A nanobody against ClpS, one replacement at a time

ClpS is a bacterial adapter protein that delivers substrates to the ATP-dependent Clp protease. The site considered here is a mostly helical surface, where hydrophobic side chains lie among charged ones and a few loop residues complete the patch.

The target sequence: MSTEQPAVTVRPAVSFAVASDEELERPYRVIVQNDDVTPMDFVVIVLRVFFGLDLARAEQVMLTAHYEGRALVTVLPLQEAQERVYQAHHAAREAGYPLTFYLEPDEQ

The starting binder, a nanobody of 116 residues: QLQLVESGGGLVQAGGSLRLSCTASGSVALMGWFRQGPGKEREFVAVILWKSGNTYYVDSVKGRFTISRDNAKNTLYLQMNSLKSEDTAVYYCAAYAGGDSGYLYWGKGTRVTVSS

The two are predicted to dock like this:
Amino acid sequence: MSTEQPAVTVRPAVSFAVASDEELERPYRVIVQNDDVTPMDFVVIVLRVFFGLDLARAEQVMLTAHYEGRALVTVLPLQEAQERVYQAHHAAREAGYPLTFYLEPDEQ
Amino acid sequence: QLQLVESGGGLVQAGGSLRLSCTASGSVALMGWFRQGPGKEREFVAVILWKSGNTYYVDSVKGRFTISRDNAKNTLYLQMNSLKSEDTAVYYCAAYAGGDSGYLYWGKGTRVTVSS
């Protein structure tokens, strides 16, 4: 069994740290950020495909991001959130769009 | 504008197989299948990213359905195996052209009925 991260450099640990099993299960808020390039219909399809939202919720999230600058998509365990965000980013970049999601802890 | 022509729907016994096709009239960035069962909302089934070939599926069809593409024919496929009565639906091809086009395009749908 190999342990992970090189410990040689002083870098932001978040970028290279292996999250504990406990942290991977913690709830995180998935946030979609508005941009001026990505078409609204594309945002809706990404929300439905990668985050499982029904049409009404996906449209509501898209409009909130459009008018307020960002929107809460859903809350997921960190591991699942990371995977779905990676997939959504990959799809957006392949389609030529800068659509961006980010994660923040679902704090009380 | 982008046109999508679906085919391959029909009546099939549970446990059987069916293959859906959808031909696009122009360039696509993403294509996929949605379905709408009786009295239900249209739901995601599967998608393929056209350039990379990466695929994503709803959990209920994983291991039974395979989405694929033929770049030369600009054609999307859905191979549906081990069909169940809950797979009964109208299946819609959907495509996104990418670039400056902001529209998601839909086919007319093809009906799949799974009998017991």
């Amino acid at each position: 069994m190999s342990t992970e991260q090189p410990a040689v450099t002083v870098r932001p640990a978040v970028s290279f740290a292996v999250a504990s099993d406990e942290e991977l299960e913690r709830p995180y808020r998935v946030i979609v950020q508005n941009d001026d390039v990505t078409p609204m219909d594309f945002v809706v399809i990404v929300l439905r495909v990668f985050f499982g939202l029904d049409l009404a919720r996906a449209e509501q999230v898209m409009l909130t991001a459009h008018y307020e600058g960002r929107a809460l998509v859903t809350v997921l365990p960190l591991q699942e959130a990371q995977e779905r965000v990676y997939q959504a980013h990959h799809a957006a970049r392949e389609a030529g769009y800068p659509l961006t999601f980010y994660l923040e802890p679902d704090e009380q | 504008q982008l046109q999508l022509v679906e085919s391959g729907g029909g009546l099939v016994q549970a446990g059987g197989s069916l293959r859906l096709s959808c031909t696009a009239s122009g360039s696509v960035a993403l294509m996929g299948w949605f379905r709408q069962g009786p009295g239900k909302e249209r739901e995601f089934v599967a998608v393929i990213l056209w350039k990379s070939g990466n695929t994503y599926y709803v959990d209920s069809v994983k291991g039974r359905f395979t989405i694929s593409r033929d770049n030369a024919k600009n054609t999307l496929y859905l191979q549906m195996n081990s069909l169940k009565s809950e797979d009964t639906a109208v299946y819609y091809c959907a495509a996104y052209a990418g670039g400056d086009s902001g529209y998601l395009y839909w086919g007319k749908g093809t009906r799949v009925t799974v009998s017991s």

Numbering runs sequentially along each chain, with no antibody scheme. Every structure here, and every verdict on whether a change strengthens, weakens or preserves binding, is computed rather than measured. Each variant makes one replacement in the incumbent, the best design so far.

The first variant is L49->S. The binder's L49 rests against target A91 and E94. With serine in place, the binder is predicted to fall far short of the incumbent. No reliable pose emerges, but serine is probably too small and polar to cover the surface that leucine does.

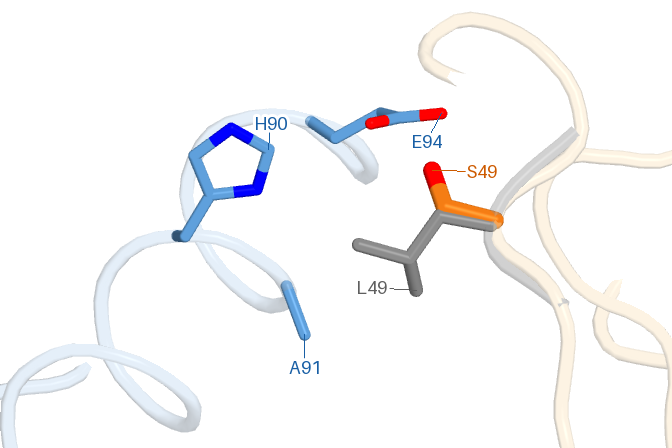
L49->S laid onto the earlier pose near target H90, A91 and E94, with the old side chain gray, the new one orange and target residues blue. Dashes in these pictures mark polar contacts in a single prediction; the text follows the consensus of the predictions, so the two can differ.

Y56->S replaces a binder tyrosine that lies against target F50 and Q87. The computed effect on binding is strongly negative. The variant cannot be placed with confidence, and the likely cost is the loss of a broad ring against the target's phenylalanine.

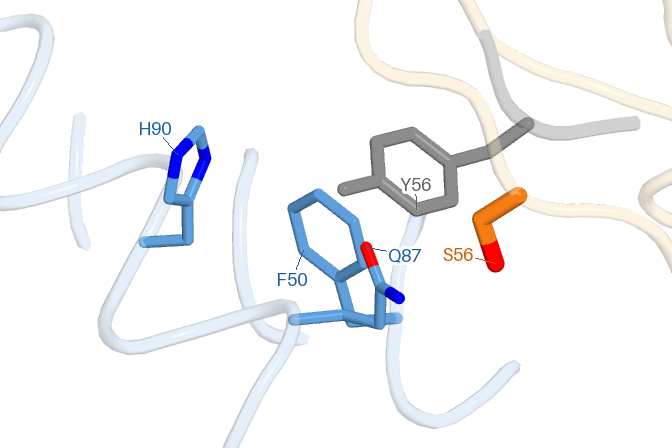
Y56->S with target F50, Q87 and H90.

L104->Y alters a binder leucine in contact with target I45. One would expect this variant to bind more weakly than the incumbent. Tyrosine still meets I45, so the contacts alone do not explain the drop.

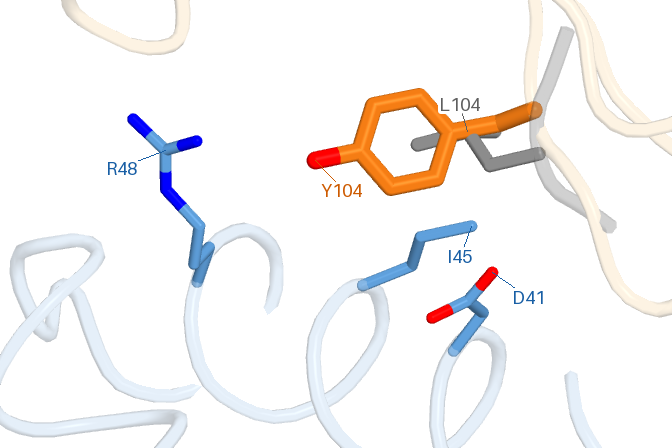
L104->Y with target D41, I45 and R48.

L49->H returns to the leucine beside target A91 and E94. Bearing histidine, the binder is predicted to bind much less strongly. Its pose is uncertain, but the result suggests that bulk is not enough, since a flat, polar ring fares badly just as serine does.

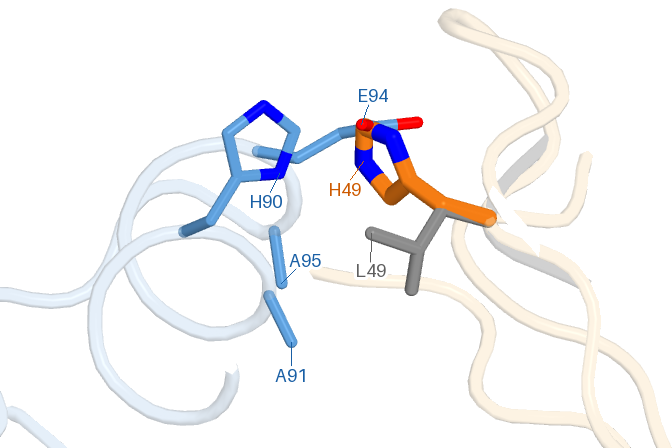
L49->H laid onto the earlier pose, with target H90, A91, E94 and A95.

G102->Y puts a large ring into the binder's CDR3 loop, where glycine only grazes target P39 and D41. The prediction classes this variant as affinity-lowering. There is no dependable pose to inspect, though tyrosine may crowd the target or restrict the loop.

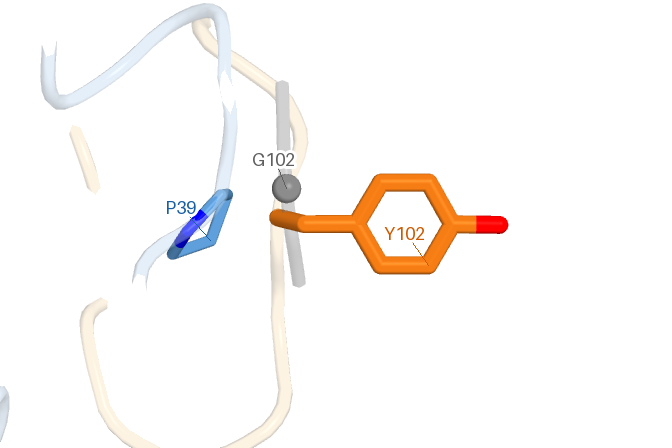
G102->Y beside target P39.

S52->T adds a methyl group to a CDR2 serine that hydrogen-bonds to target E94 through both backbone and side chain. With threonine in place, the modelled binder appears to underperform the incumbent. Its placement is unresolved. Threonine keeps a hydroxyl, but its branching may disturb the geometry of those bonds.

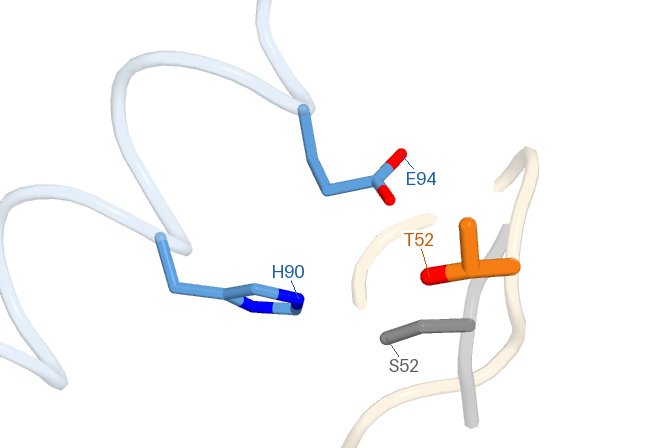
S52->T with target H90 and E94.

Nearby, N54->H changes a binder residue that just brushes target H90. The predicted effect on binding is about neutral, so N54 stays. Histidine both rests against H90 and hydrogen-bonds to it, which shows that added contacts need not make a better design.

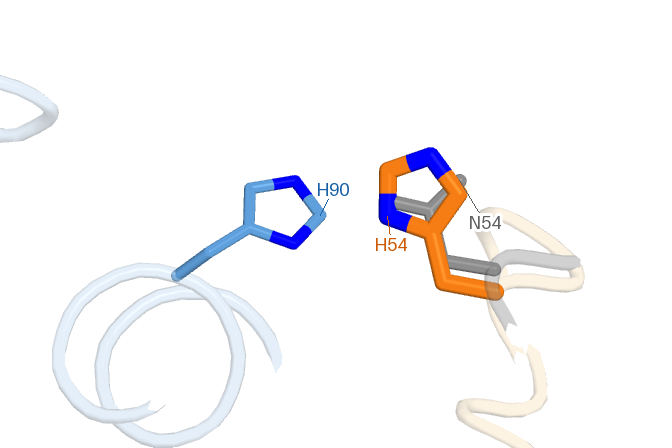
N54->H beside target H90.

L104->R puts a charge in place of the leucine against target I45. Weaker binding is expected than for the incumbent. The pose is uncertain, but taken with the tyrosine result, this suggests that I45 suits a compact aliphatic partner.

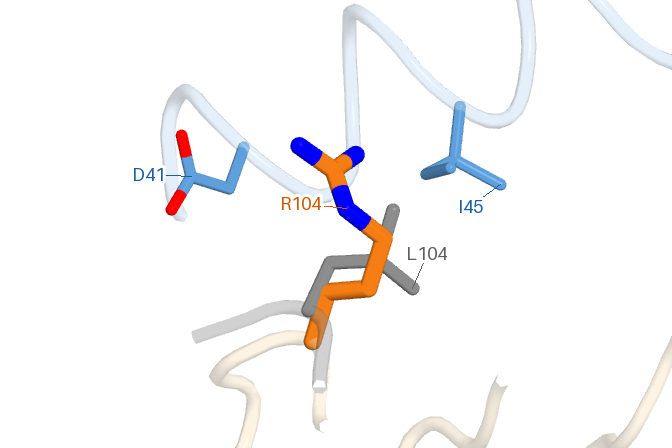
L104->R with target D41 and I45.

D100->P replaces a CDR3 aspartate that has no lasting contact with the target. Bearing proline, the binder is predicted to bind much more strongly, and it becomes the incumbent. Proline makes no steady contact either, although binder F34 gains one with target R48. The ring may hold the loop in a useful shape, or removing a negative charge may help near a site that includes target D41. This variant cannot separate the two.

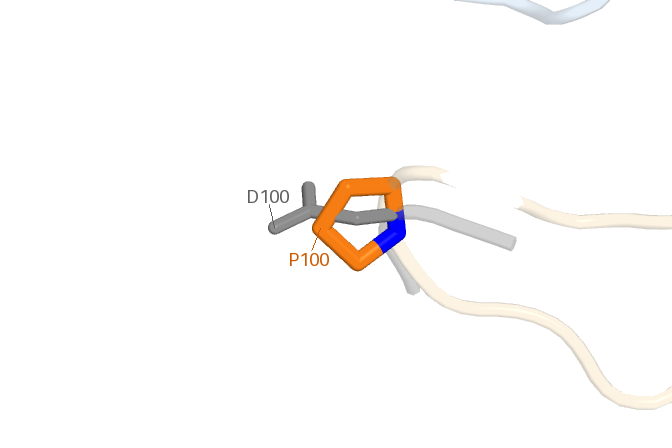
D100->P, with no target residue close enough to draw.

With P100 carried forward, G99->R changes the adjacent glycine, whose backbone hydrogen-bonds to target Y97. The variant is computed to lower affinity. Arginine lies against target G96 and Y97 and forms hydrogen bonds with the backbone of target A95 and G96. Binder L49 gains contact with target H90, binder S101 gains a backbone hydrogen bond to target Y97, and binder F34 shifts from target R48 to I45. These gains do not account for the result, but losing glycine may strain the loop.

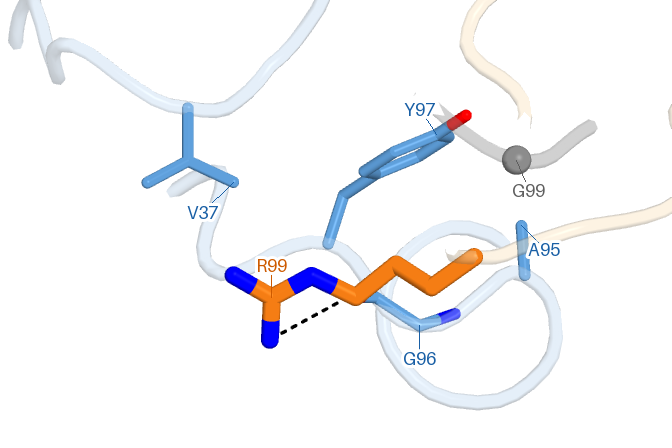
G99->R with target V37, A95, G96 and Y97.

L49->W brings the largest side chain to the leucine's place against target A91 and E94. With tryptophan there, the binder is predicted to trail the incumbent badly. No trustworthy pose results. Since serine and histidine also do poorly, this spot seems to need leucine's size and shape as well as its hydrophobicity.

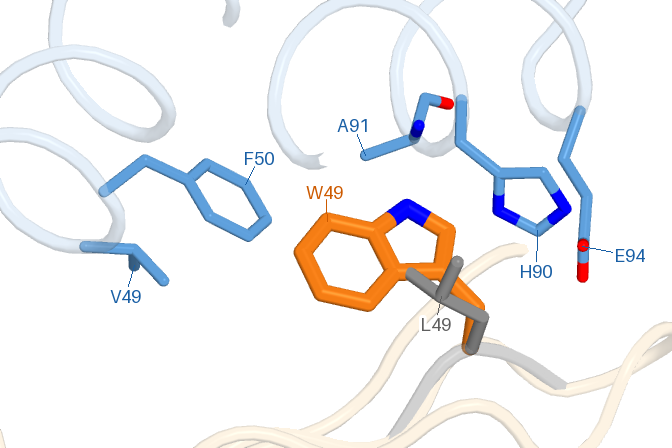
L49->W laid onto the earlier pose, with target V49, F50, H90, A91 and E94.

G99->L revisits the glycine bonded to target Y97. The modelled effect on binding is strongly negative. Leucine leans on Y97 without the hydrogen bond, and binder Y96 loses contact with target I45. As with arginine, the loop may be missing glycine's backbone freedom, this time with no new hydrogen bonds to compensate.

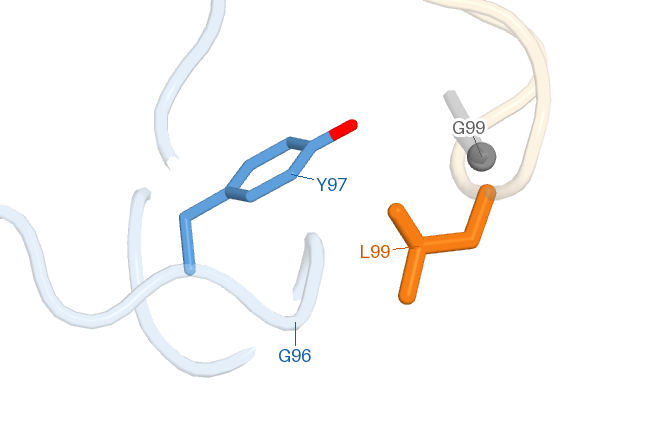
G99->L with target G96 and Y97.

Y96->E replaces the binder tyrosine that spans target F42, I45 and Y97. One would expect far weaker binding than the incumbent's. The variant has no reliable pose. Glutamate presumably suits this hydrophobic patch poorly, especially with the acidic target D41 alongside.

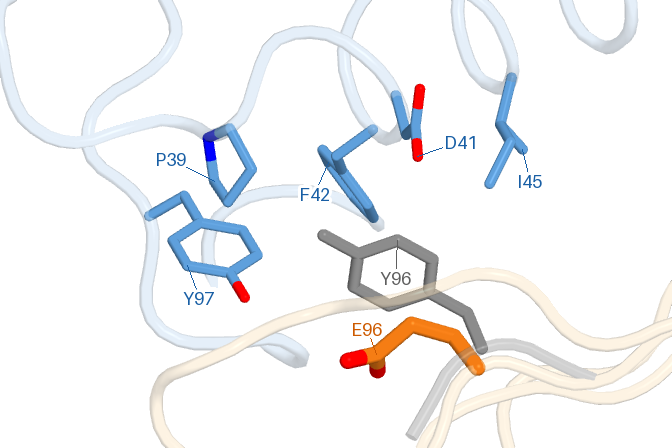
Y96->E laid onto the earlier pose, with target P39, D41, F42, I45 and Y97.

G102->E changes a glycine that now lightly touches target P39 and Y97. Bearing glutamate, the binder is predicted to bind much less strongly. The new side chain settles against P39, but binder F34 loses target R48 and binder Y96 loses target I45. A side chain here seems to unsettle packing elsewhere.

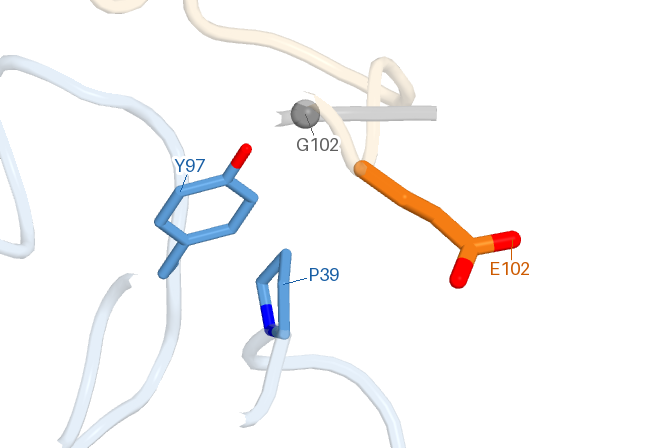
G102->E with target P39 and Y97.

Y103->F removes the hydroxyl from a binder tyrosine that skims target D41. The variant is computed to roughly preserve affinity, and the incumbent stays. Phenylalanine makes the same marginal contact, so the hydroxyl probably contributes little.

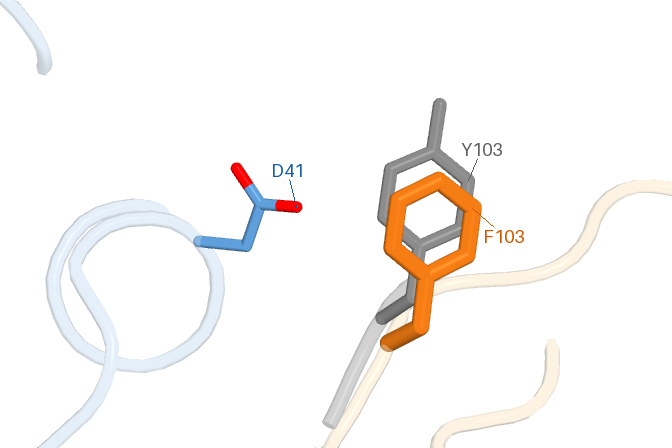
Y103->F beside target D41.

K51->N shortens a CDR2 lysine that lies against target E94 and bonds to it through the backbone. With asparagine in place, the binder is predicted to underperform the incumbent. Both contacts persist, though binder Y96 loses target I45. Lysine's positive charge beside the glutamate may be what is missing.

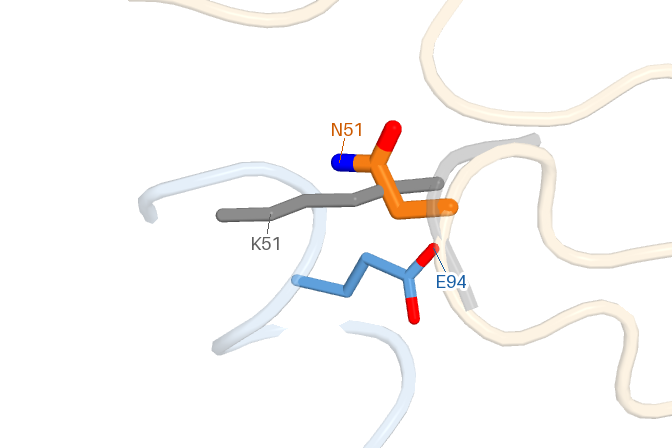
K51->N beside target E94.

Y103->K puts a positive charge in place of the tyrosine near target D41. The predicted effect on binding is strongly positive, and this variant becomes the incumbent. Lysine still only grazes D41, so direct contacts do not explain the gain. Longer-range attraction to the aspartate is plausible, and would fit the neutral result for uncharged phenylalanine.

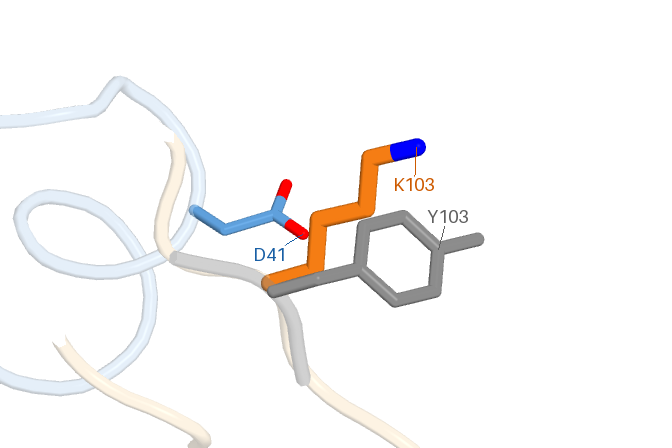
Y103->K beside target D41.

In the binder carrying P100 and K103, G102->S adds a small side chain where glycine brushes target P39, D41 and Y97. One would expect this variant to bind far more weakly. Serine keeps those light contacts, while binder A29 gains contact with target A95 and binder W50 gains a backbone hydrogen bond to target E94. Binder Y96, however, stops packing against target D41 and I45, and its hydrogen bond moves from target Y97 to D41. With tyrosine, glutamate and serine all unfavorable, the loop probably depends on glycine here.

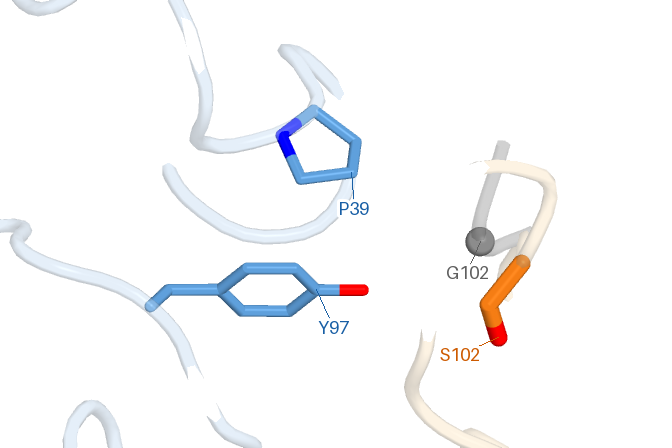
G102->S with target P39 and Y97.

Y96->L replaces the ring that now covers target D41, F42, I45 and Y97 and hydrogen-bonds to Y97. The prediction marks this variant as affinity-lowering. Leucine retains only F42, while binder F34 picks up target I45. A hydrophobic side chain seems better tolerated than glutamate, but leucine lacks tyrosine's reach and hydroxyl.

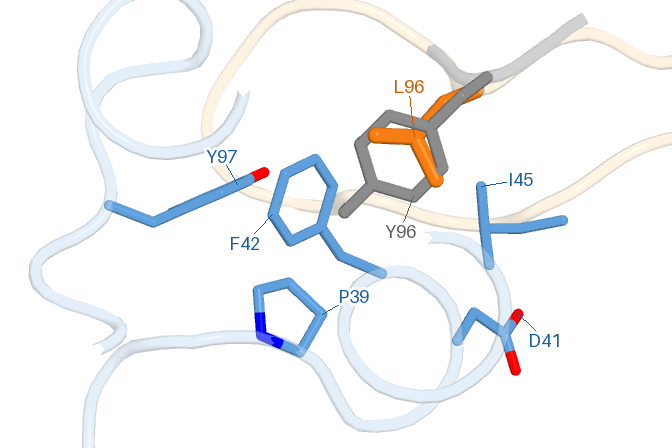
Y96->L with target P39, D41, F42, I45 and Y97.

The best design overall is D100->P/Y103->K, which ranks far above the start and has a confidently predicted interface.

Its sequence: QLQLVESGGGLVQAGGSLRLSCTASGSVALMGWFRQGPGKEREFVAVILWKSGNTYYVDSVKGRFTISRDNAKNTLYLQMNSLKSEDTAVYYCAAYAGGPSGKLYWGKGTRVTVSS

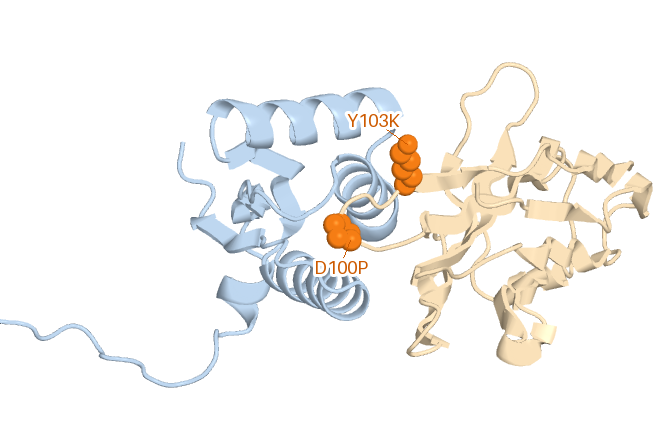
The final complex, with the target pale blue, the binder pale orange and the side chains of D100->P/Y103->K as orange spheres.

The predictions favor a binder that covers the hydrophobic parts of ClpS with well-fitted side chains: leucine at 49 against target A91 and E94, tyrosine at 56 against target F50 and Q87, tyrosine at 96 across target F42, I45 and Y97, and leucine at 104 against target D41 and I45. Binder K51 and S52 supply hydrogen bonds to target E94, where lysine is preferred to asparagine and serine to threonine. Binder F34, R42 and F44 also meet target R48 and V49, though no variant tests them.

In CDR3, the predictions favor glycine at 99 and 102, proline at 100 and lysine at 103, so residues with little direct contact deserve attention too. They disfavor adding side chains at those glycines, putting polar or bulky residues in place of the leucines, and giving up the rings at 56 and 96. An extra contact is no guarantee of better predicted binding, particularly when it comes at the expense of the packing around binder Y96.